The target is the Tat pathway signal sequence domain protein from Alphaproteobacteria.

Target sequence: MRSAAANKASAVLSTLLSVLGAGIASAEDVPKTGGVSIELSSAEARGQNCLLSFVAENMHEVDINGAVYETVLFGKNGAVALITLLDFEELPAGRPRVRQFQFTDMACDQISRILFNGVQECVTQSGNKDACMNGLSLKSRLETEMIG

Starting minibinder: DYKAALKVLSEMGLMSVEKAEELFELFMAAYPNVDPDQQSEFEAKFKKFIEENKEEIKSRFGVEKNSHKATKLAYYFYKYLKEIQKAKEEAAQ

Modelled complex:
């Protein structure tokens, strides 16, 4: 009799119990095992554009050599305004990084929510593709919500 | 790696390397001086190109401006542009 491989059962169970899974993944920091923490720090108008600044900190014990997230920006009316990929580049273990992204022809006050919808790329030395999403903590210093 | 960014598109089943290169070349012919500092600037120009050539791009490549496909193409085409620029710089050494 083979044991069931539970390698992603917790994550899958979280998504199957969509309310609990989303809350667990996005609402709570794991005290002794880390994840990536991403905080929306500022939104600055640049002419017709908006510059968003994020502070990311990789609280895993291993370096992330590349992290690309699929993100969705929602407008004030709740509709999808933009689907884009945000390249957070390398996230060395235990070190914060500031990553900035400018959005063309988009006023900062038009962005009501930012969804971290999934991971496009997650590069680690071991090949652990789950490092970028496992334990992901999203915060905002602004009224703009960060969800995942 | 030779055409690494375009190979990722093929590995995802999004577009063959041949079709991706064809579309990229059409874009570069339309915007020959594109040299953006940021991926988001490239993405905006590429999506504008799709809209300006909507019927042709949709019929030949199955791409629409406001789609996940267009977003991923923009991202990996930006990477491809940077691969080309890096190769040219290394060849000049």
């Amino acid at each position: 009799m083979r044991s069931a491989a539970a390698n992603k059962a917790s994550a899958v169970l979280s998504t199957l119990l969509s309310v609990l899974g989303a809350g667990i993944a996005s609402a709570e920091d794991v005290p002794k095992t880390g994840g990536v923490s991403i905080e929306l720090s500022s939104a600055e108008a640049r002419g017709q554009n908006c510059l968003l600044s994020f502070v990311a900190e990789n609280m895993h014990e291993v370096d992330i050599n590349g992290a690309v997230y699929e993100t969705v920006l929602f407008g004030k009316n709740g509709a999808v305004a933009l689907i884009t990929l945000l390249d957070f580049e390398e996230l060395p273990a235990g070190r914060p990084r500031v990553r900035q992204f400018q959005f063309t022809d988009m006023a900062c006050d038009q962005i009501s929510r930012i969804l971290f919808n999934g991971v496009q790329e997650c590069v680690t030395q071991s090949g652990n593709k789950d490092a970028c999403m496992n334990g992901l903590s999203l915060k905002s210093r602004l009224e703009t919500e960060m969800i995942g | 790696d030779y055409k690494a960014a375009l190979k990722v598109l093929s590995e995802m089943g999004l577009m063959s390397v041949e079709k991706a290169e064809e579309l990229f070349e059409l874009f570069m012919a339309a915007y020959p001086n594109v040299d953006p500092d940021q991926q988001s600037e490239f993405e905006a120009k590429f999506k504008k190109f799709i809209e300006e050539n909507k019927e042709e791009i949709k019929s030949r490549f199955g791409v629409e401006k406001n789609s996940h496909k267009a977003t991923k193409l923009a991202y990996y085409f930006y990477k491809y542009l940077k691969e080309i620029q890096k190769a040219k710089e290394e060849a000049a050494q």

All structures and outcomes here are computed predictions, and none has been checked by experiment.

## Mutant 1: H68E

H68, on binder helix 4, hydrogen-bonded to target E70 and rested against target I83. Predicted binding after H68E was better than that of the starting design, so this mutant became the parent.

The local chemistry did not explain it, since E68 sat near the like charge of target E70. The benefit may have arisen elsewhere: binder Q38, Q39 and S40 gained contacts with target Q102, the L85 backbone and F103, respectively, although binder A44 left target T104 and binder T71 lost its hydrogen bond to the target's I83 backbone.

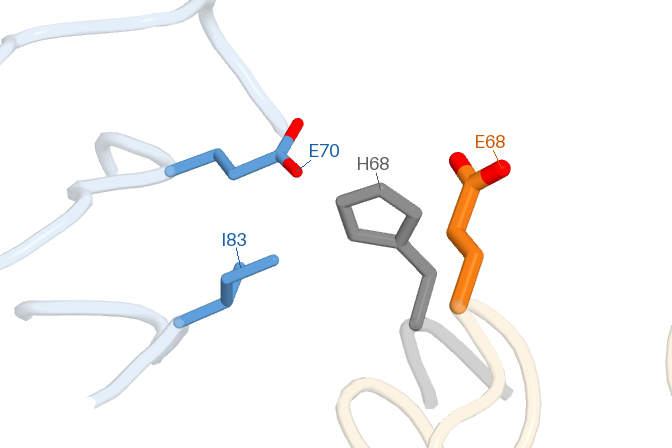
H68E near target E70 and I83, with the old side chain in gray, the new one in orange and target residues in blue. The close-ups each come from a single predicted structure, whose polar contacts are dashed; the description keeps to bonds found in a majority of the models.

## Mutant 2: T71L

In the parent, T71 on helix 4 lay against target T84. The complex bearing T71L was predicted to be far looser, and the change was dropped. No reliable binding pose emerged. Leucine is longer than threonine and has no hydroxyl, so it may not have fitted this close to the target strand.

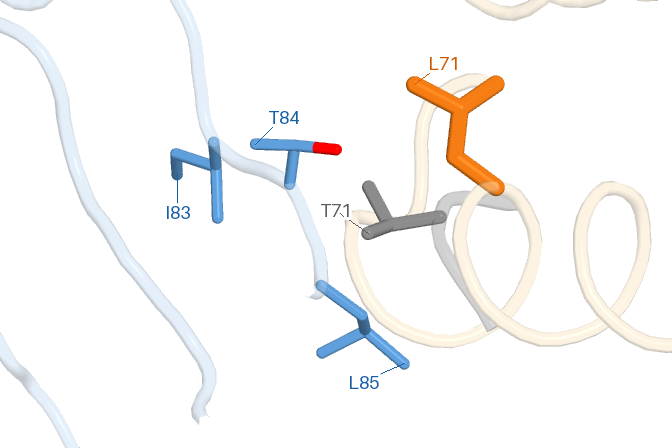
T71L laid onto the parent's pose, beside target I83, T84 and L85.

## Mutant 3: E41Q

E41, on binder helix 3, made a backbone hydrogen bond to target T104. With E41Q the binder was expected to bind about as well as the parent, which stayed in place. Q41 kept the same bond, and a main-chain contact probably cared little about the charge on the side chain.

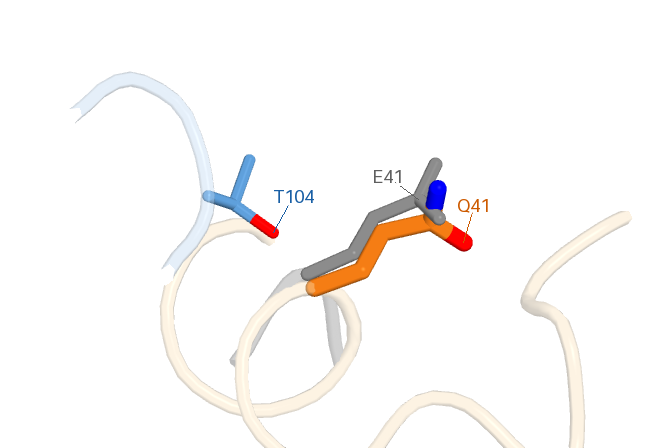
E41Q next to target T104.

## Mutant 4: Y76K

Y76, on binder helix 4, both packed against and hydrogen-bonded to target Q120 and E121. The computed effect of Y76K on binding was strongly unfavorable, so tyrosine stayed. The mutant could not be placed on the target with confidence. Lysine could in principle pair with target E121, but a flexible charged chain was apparently no substitute for a rigid ring with a hydroxyl.

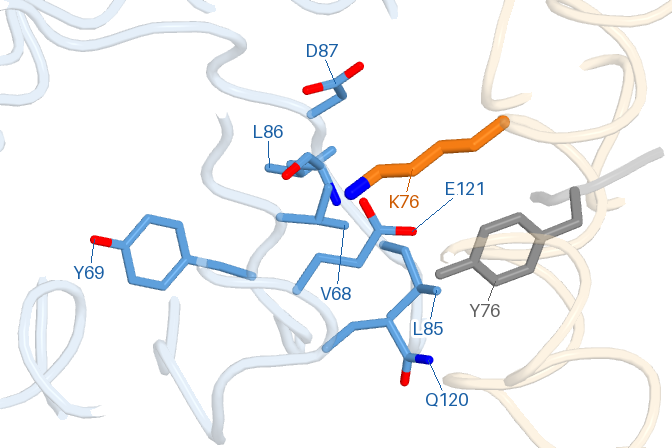
Y76K overlaid on the parent's pose, among target residues including V68, D87, Q120 and E121.

## Mutant 5: Y76F

Y76F kept the binder's ring beside target Q120 and E121 and removed only its hydroxyl. Given this change, binding was expected to be greatly diminished, and the parent was retained.

F76 still touched target Q120, but the hydrogen bonds and the packing on E121 were gone. Among other shifts, binder Y75 lost its bond to target D87, while binder K72 gained a salt bridge with target E70. The hydroxyl therefore seemed central to what Y76 contributed.

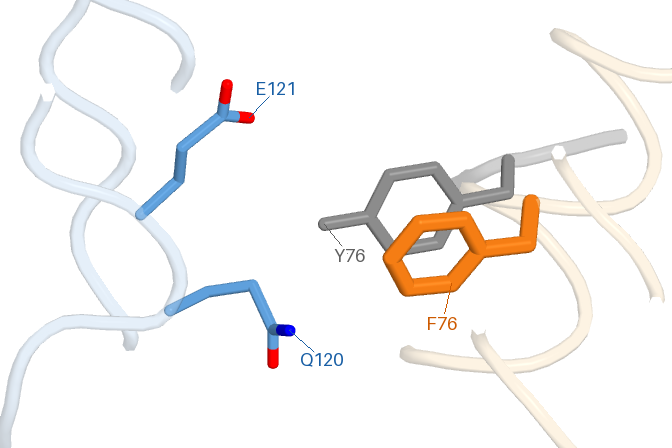
Y76F with target Q120 and E121.

## Mutant 6: Y75V

Y75, also on binder helix 4, lay across target V68, L85 and D87 and hydrogen-bonded to D87. Modelled binding after Y75V was far worse than the parent's, and the change was discarded. There was no dependable pose to inspect. Valine is hydrophobic, but was probably too short to cover the same patch.

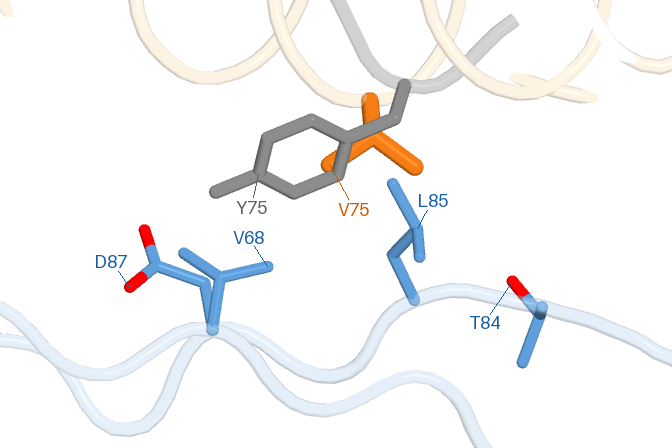
Y75V facing target V68, T84, L85 and D87.

## Mutant 7: Y76R

Y76R put a long, positively charged side chain where the binder's tyrosine met target Q120 and E121. The resulting complex was predicted to be much looser, so the parent stood. Its binding geometry was uncertain. Arginine donates hydrogen bonds readily, which suggests that this site needed the particular placement of the tyrosine hydroxyl.

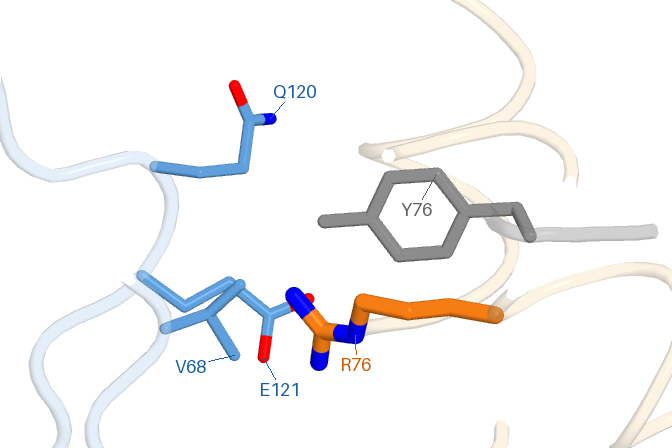
Y76R superimposed on the parent's pose, with target V68, Q120 and E121.

## Mutant 8: E43Q

E43, on binder helix 3, hydrogen-bonded to target T84. In the prediction, E43Q made the design bind much as the parent did, and it was not carried forward.

Q43 kept the bond to target T84 and added one to the L85 backbone. Nearby, binder Q39 moved from target L85 to D87 and F101, while binder Q38 and S40 lost hydrogen bonds. These trades may have cancelled out, and the negative charge appeared dispensable.

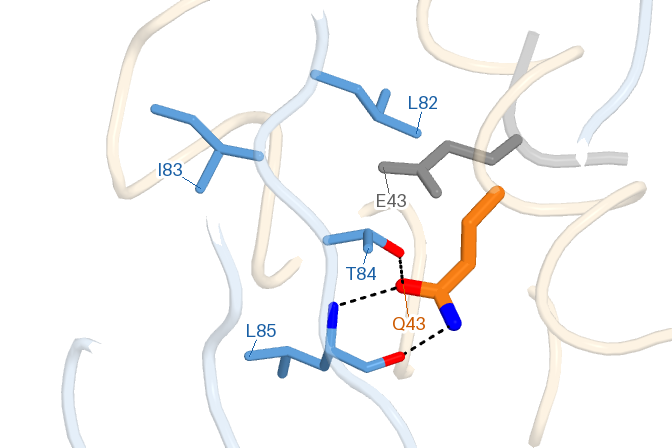
E43Q along target L82, I83, T84 and L85.

## Mutant 9: Y75E

Y75E replaced the binder ring covering target V68, L85 and D87 with an acidic side chain. Its predicted effect was severely unfavorable, and Y75 was kept. No convincing pose was found. Glutamate presumably gave up the hydrophobic packing while bringing a negative charge toward target D87.

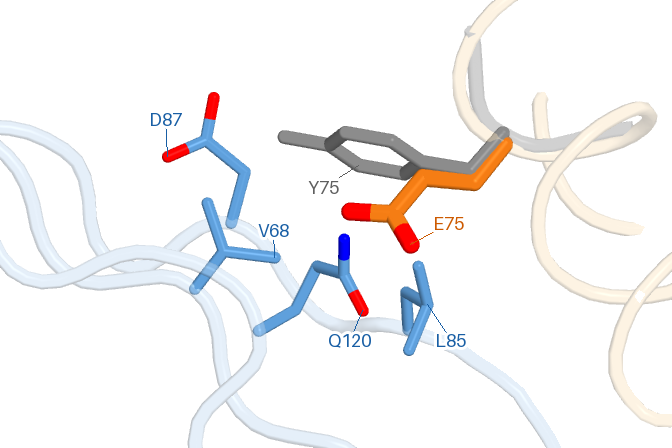
Y75E laid onto the parent's pose, near target V68, L85, D87 and Q120.

## Mutant 10: K79Y

K79, on binder helix 4, leaned on target D87 and formed a salt bridge with it. Given K79Y, expected binding fell sharply, so lysine stayed.

Y79 did hydrogen-bond to target D87, but the pose shifted. Binder Q38, Q39 and S40 lost contacts, while A44 and T71 gained some. A bulky neutral ring likely could not stand in for the charge pair that helped position the binder.

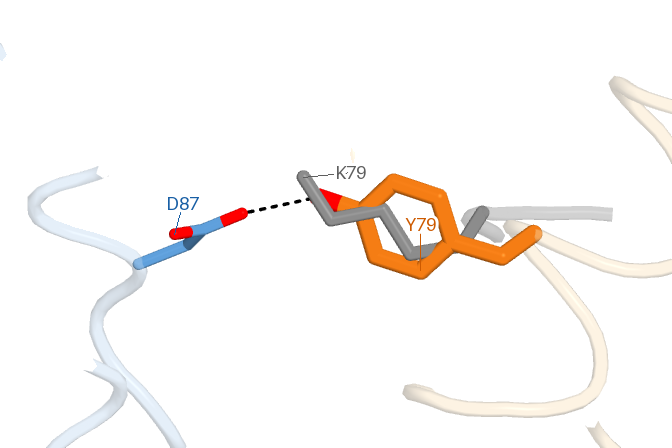
K79Y beside target D87.

## Mutant 11: Y75R

Y75R placed a positive charge where the binder's tyrosine contacted target V68, L85 and D87. Predicted binding was far worse than that of the parent, which was retained. The mutant had no well-defined pose. Any attraction to target D87 apparently fell short of replacing an aromatic face on the hydrophobic V68 and L85.

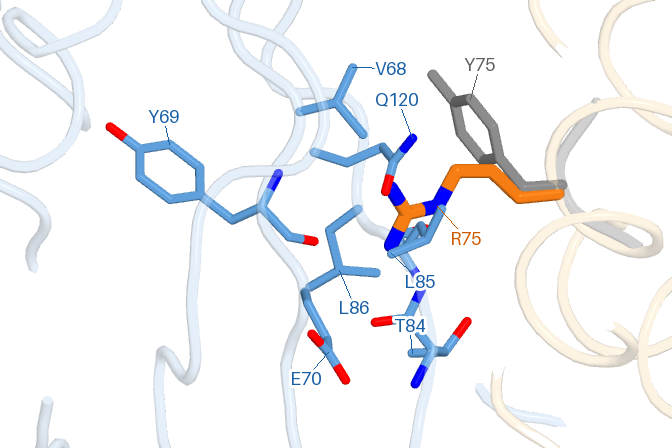
Y75R overlaid on the parent's pose, with target residues including V68, E70, L85 and Q120.

## Mutant 12: E43Y

E43Y exchanged the binder glutamate that bonded to target T84 for an aromatic residue. The modelled complex was likely far looser than the parent's, and the change was rejected. No trustworthy placement came out. Since glutamine had been tolerated here, the ring's bulk and shape were a more plausible cause than the lost charge.

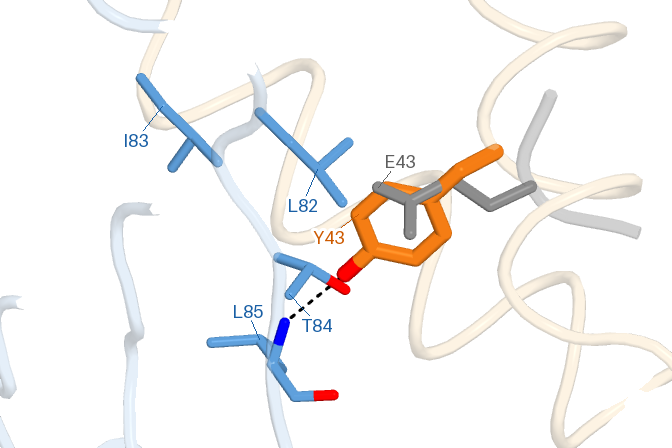
E43Y beside target L82, I83, T84 and L85.

## Mutant 13: Y75W

Y75W enlarged the binder ring that sat on target V68 and L85 and hydrogen-bonded to D87. It was predicted to make the design bind worse than the parent, so tyrosine remained.

W75 still covered the same target residues, but without the hydrogen bond, and binder Q38, Q39 and S40 lost contacts. The penalty was smaller than with valine, glutamate or arginine. Aromatic packing probably did much of the work here, with tyrosine's size or hydroxyl giving the better fit.

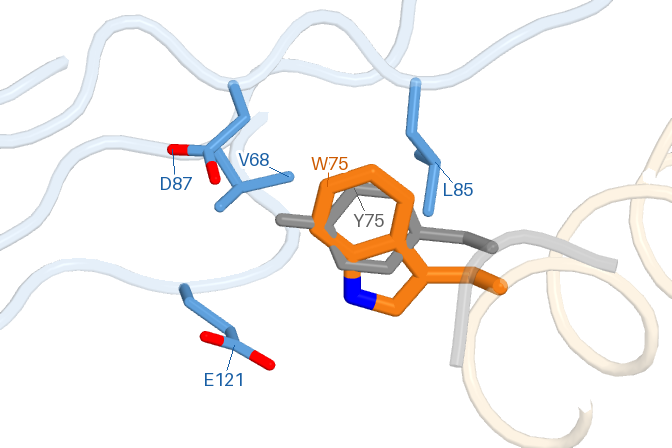
Y75W with target V68, L85, D87 and E121.

## Mutant 14: K72R

In the parent, K72 on helix 4 simply rested against target Q120. The computed effect of K72R on binding was favorable, and H68E/K72R became the parent.

R72 formed a salt bridge with target E70, hydrogen-bonded to Q120, and packed against L85 and Q120. Binder T71 also regained its bond to the target's I83 backbone, though binder S40 stopped packing on target T104. Arginine's broad guanidinium group likely let it engage several neighbors at once.

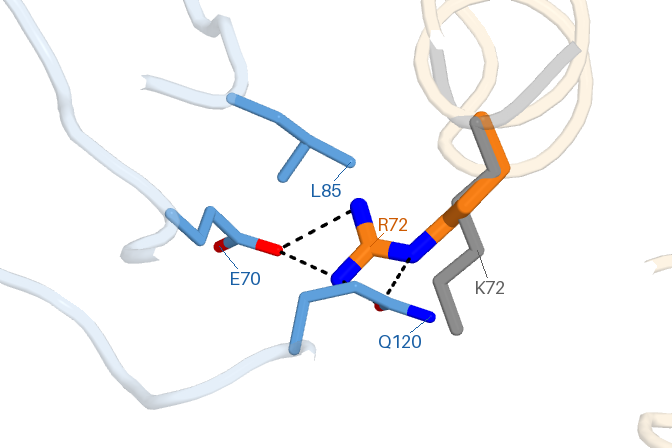
K72R among target E70, L85 and Q120.

## Mutant 15: T71I

Binder T71 now hydrogen-bonded to the target's I83 backbone and packed against I83 and T84. Given T71I, binding was expected to be much diminished, and threonine was kept. The pose could not be established. Isoleucine shares threonine's branching but, like leucine, is larger and lacks the hydroxyl, and either difference could have been responsible.

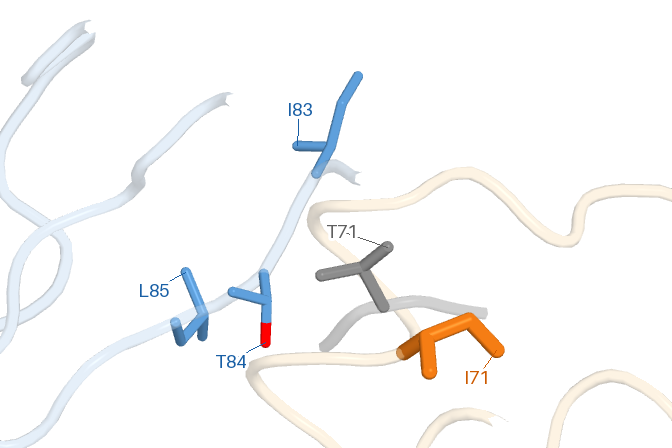
T71I superimposed on the parent's pose, next to target I83, T84 and L85.

## Mutant 16: S40F

S40, on binder helix 3, hydrogen-bonded to the target backbone at Q102 and T104 and touched F103. Predicted binding after S40F was better than the parent's, making H68E/K72R/S40F the new parent.

F40 gave up those bonds and instead packed against target T84, L86, F101, Q102 and F103, while binder E41 gained packing on target T104. Covering this largely hydrophobic patch across the strands was probably worth more than serine's polar contacts.

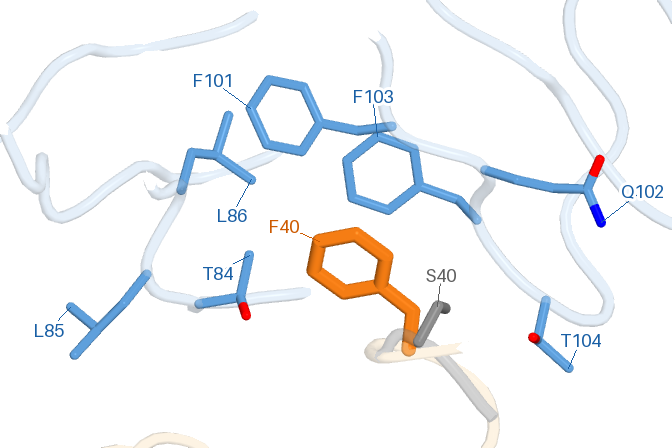
S40F with target residues including T84, L86, F101, Q102 and F103.

## Mutant 17: K47S

K47, on binder helix 3, hydrogen-bonded to the backbone of target I83. The complex bearing K47S was predicted to be looser than the parent's, so lysine stayed. S47 made no consistent contact with the target, and binder T71 also lost its bond to the target's I83 backbone. Serine was presumably too short to reach the strand.

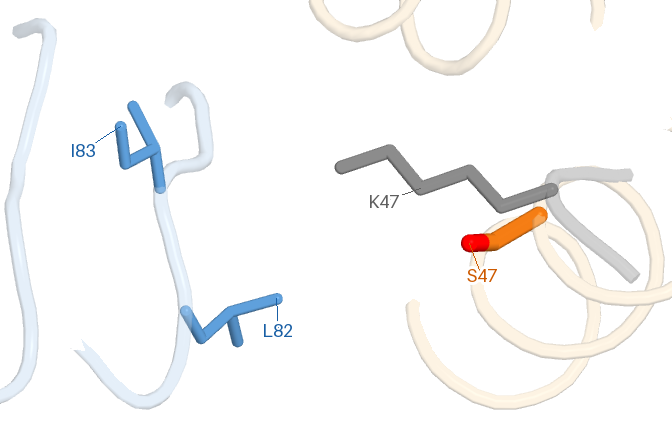
K47S near target L82 and I83.

## Mutant 18: R72L

R72L put a hydrophobic residue in place of the binder arginine that engaged target E70, L85 and Q120. The change was modelled as making the design bind worse, and it was not kept. L72 only packed against target Q120. Losing the salt bridge, the hydrogen bond and the reach to target L85 likely accounted for the drop.

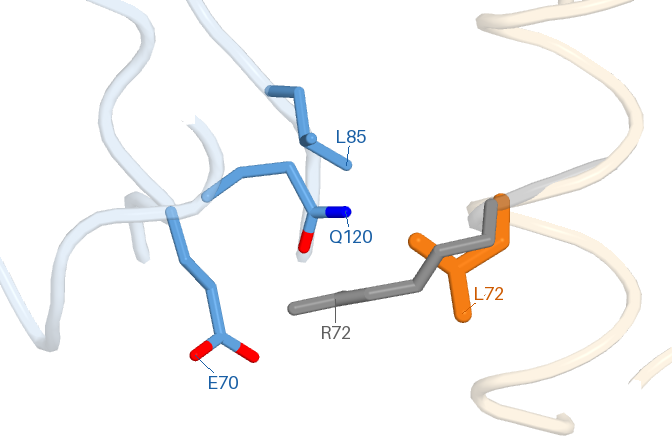
R72L with target E70, L85 and Q120.

## The best design and what the target wants

The best design overall was S40F/H68E/K72R. It was predicted to bind far better than the starting minibinder, with a confidently modelled interface.

Final sequence: DYKAALKVLSEMGLMSVEKAEELFELFMAAYPNVDPDQQFEFEAKFKKFIEENKEEIKSRFGVEKNSEKATRLAYYFYKYLKEIQKAKEEAAQ

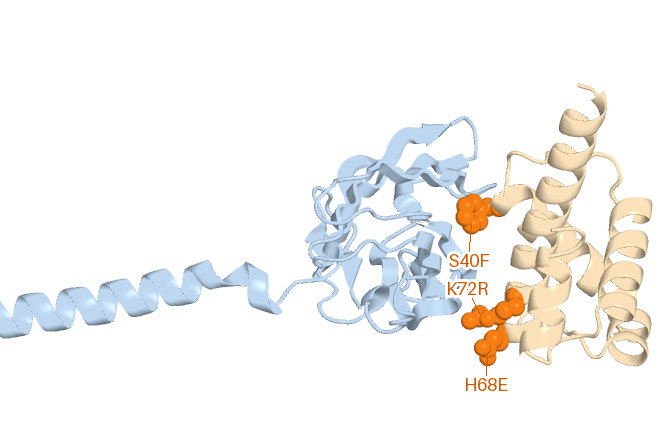
The whole final complex, with the target in pale blue, the binder in pale orange and side chains that differ from the start as orange spheres.

The predictions favor a binder that lays helices 3 and 4 against the target's strands, with aromatic rings on the hydrophobic patches and well-placed polar groups around them. On helix 4, that means tyrosine at 75 over target V68 and L85, and tyrosine at 76 with its hydroxyl toward target Q120 and E121. Arginine at 72 and lysine at 79 pair with target E70 and D87, respectively, while a small threonine at 71 fits against target I83 and T84. Glutamate is favored over histidine at 68, for reasons its own contacts leave unclear.

On helix 3, the predictions favor phenylalanine at 40 against target L86, F101 and F103, glutamate or glutamine at 43 for target T84, and a lysine at 47 long enough to reach the target's I83 backbone. Binder position 41 accepts either glutamate or glutamine.

The changes to avoid most, by predicted binding, are non-aromatic residues at binder position 75, replacing tyrosine at 76 even with phenylalanine, larger hydrophobic residues at 71, and tyrosine at 43 or 79. Tryptophan at 75, serine at 47 and leucine at 72 carry smaller but still clear predicted costs.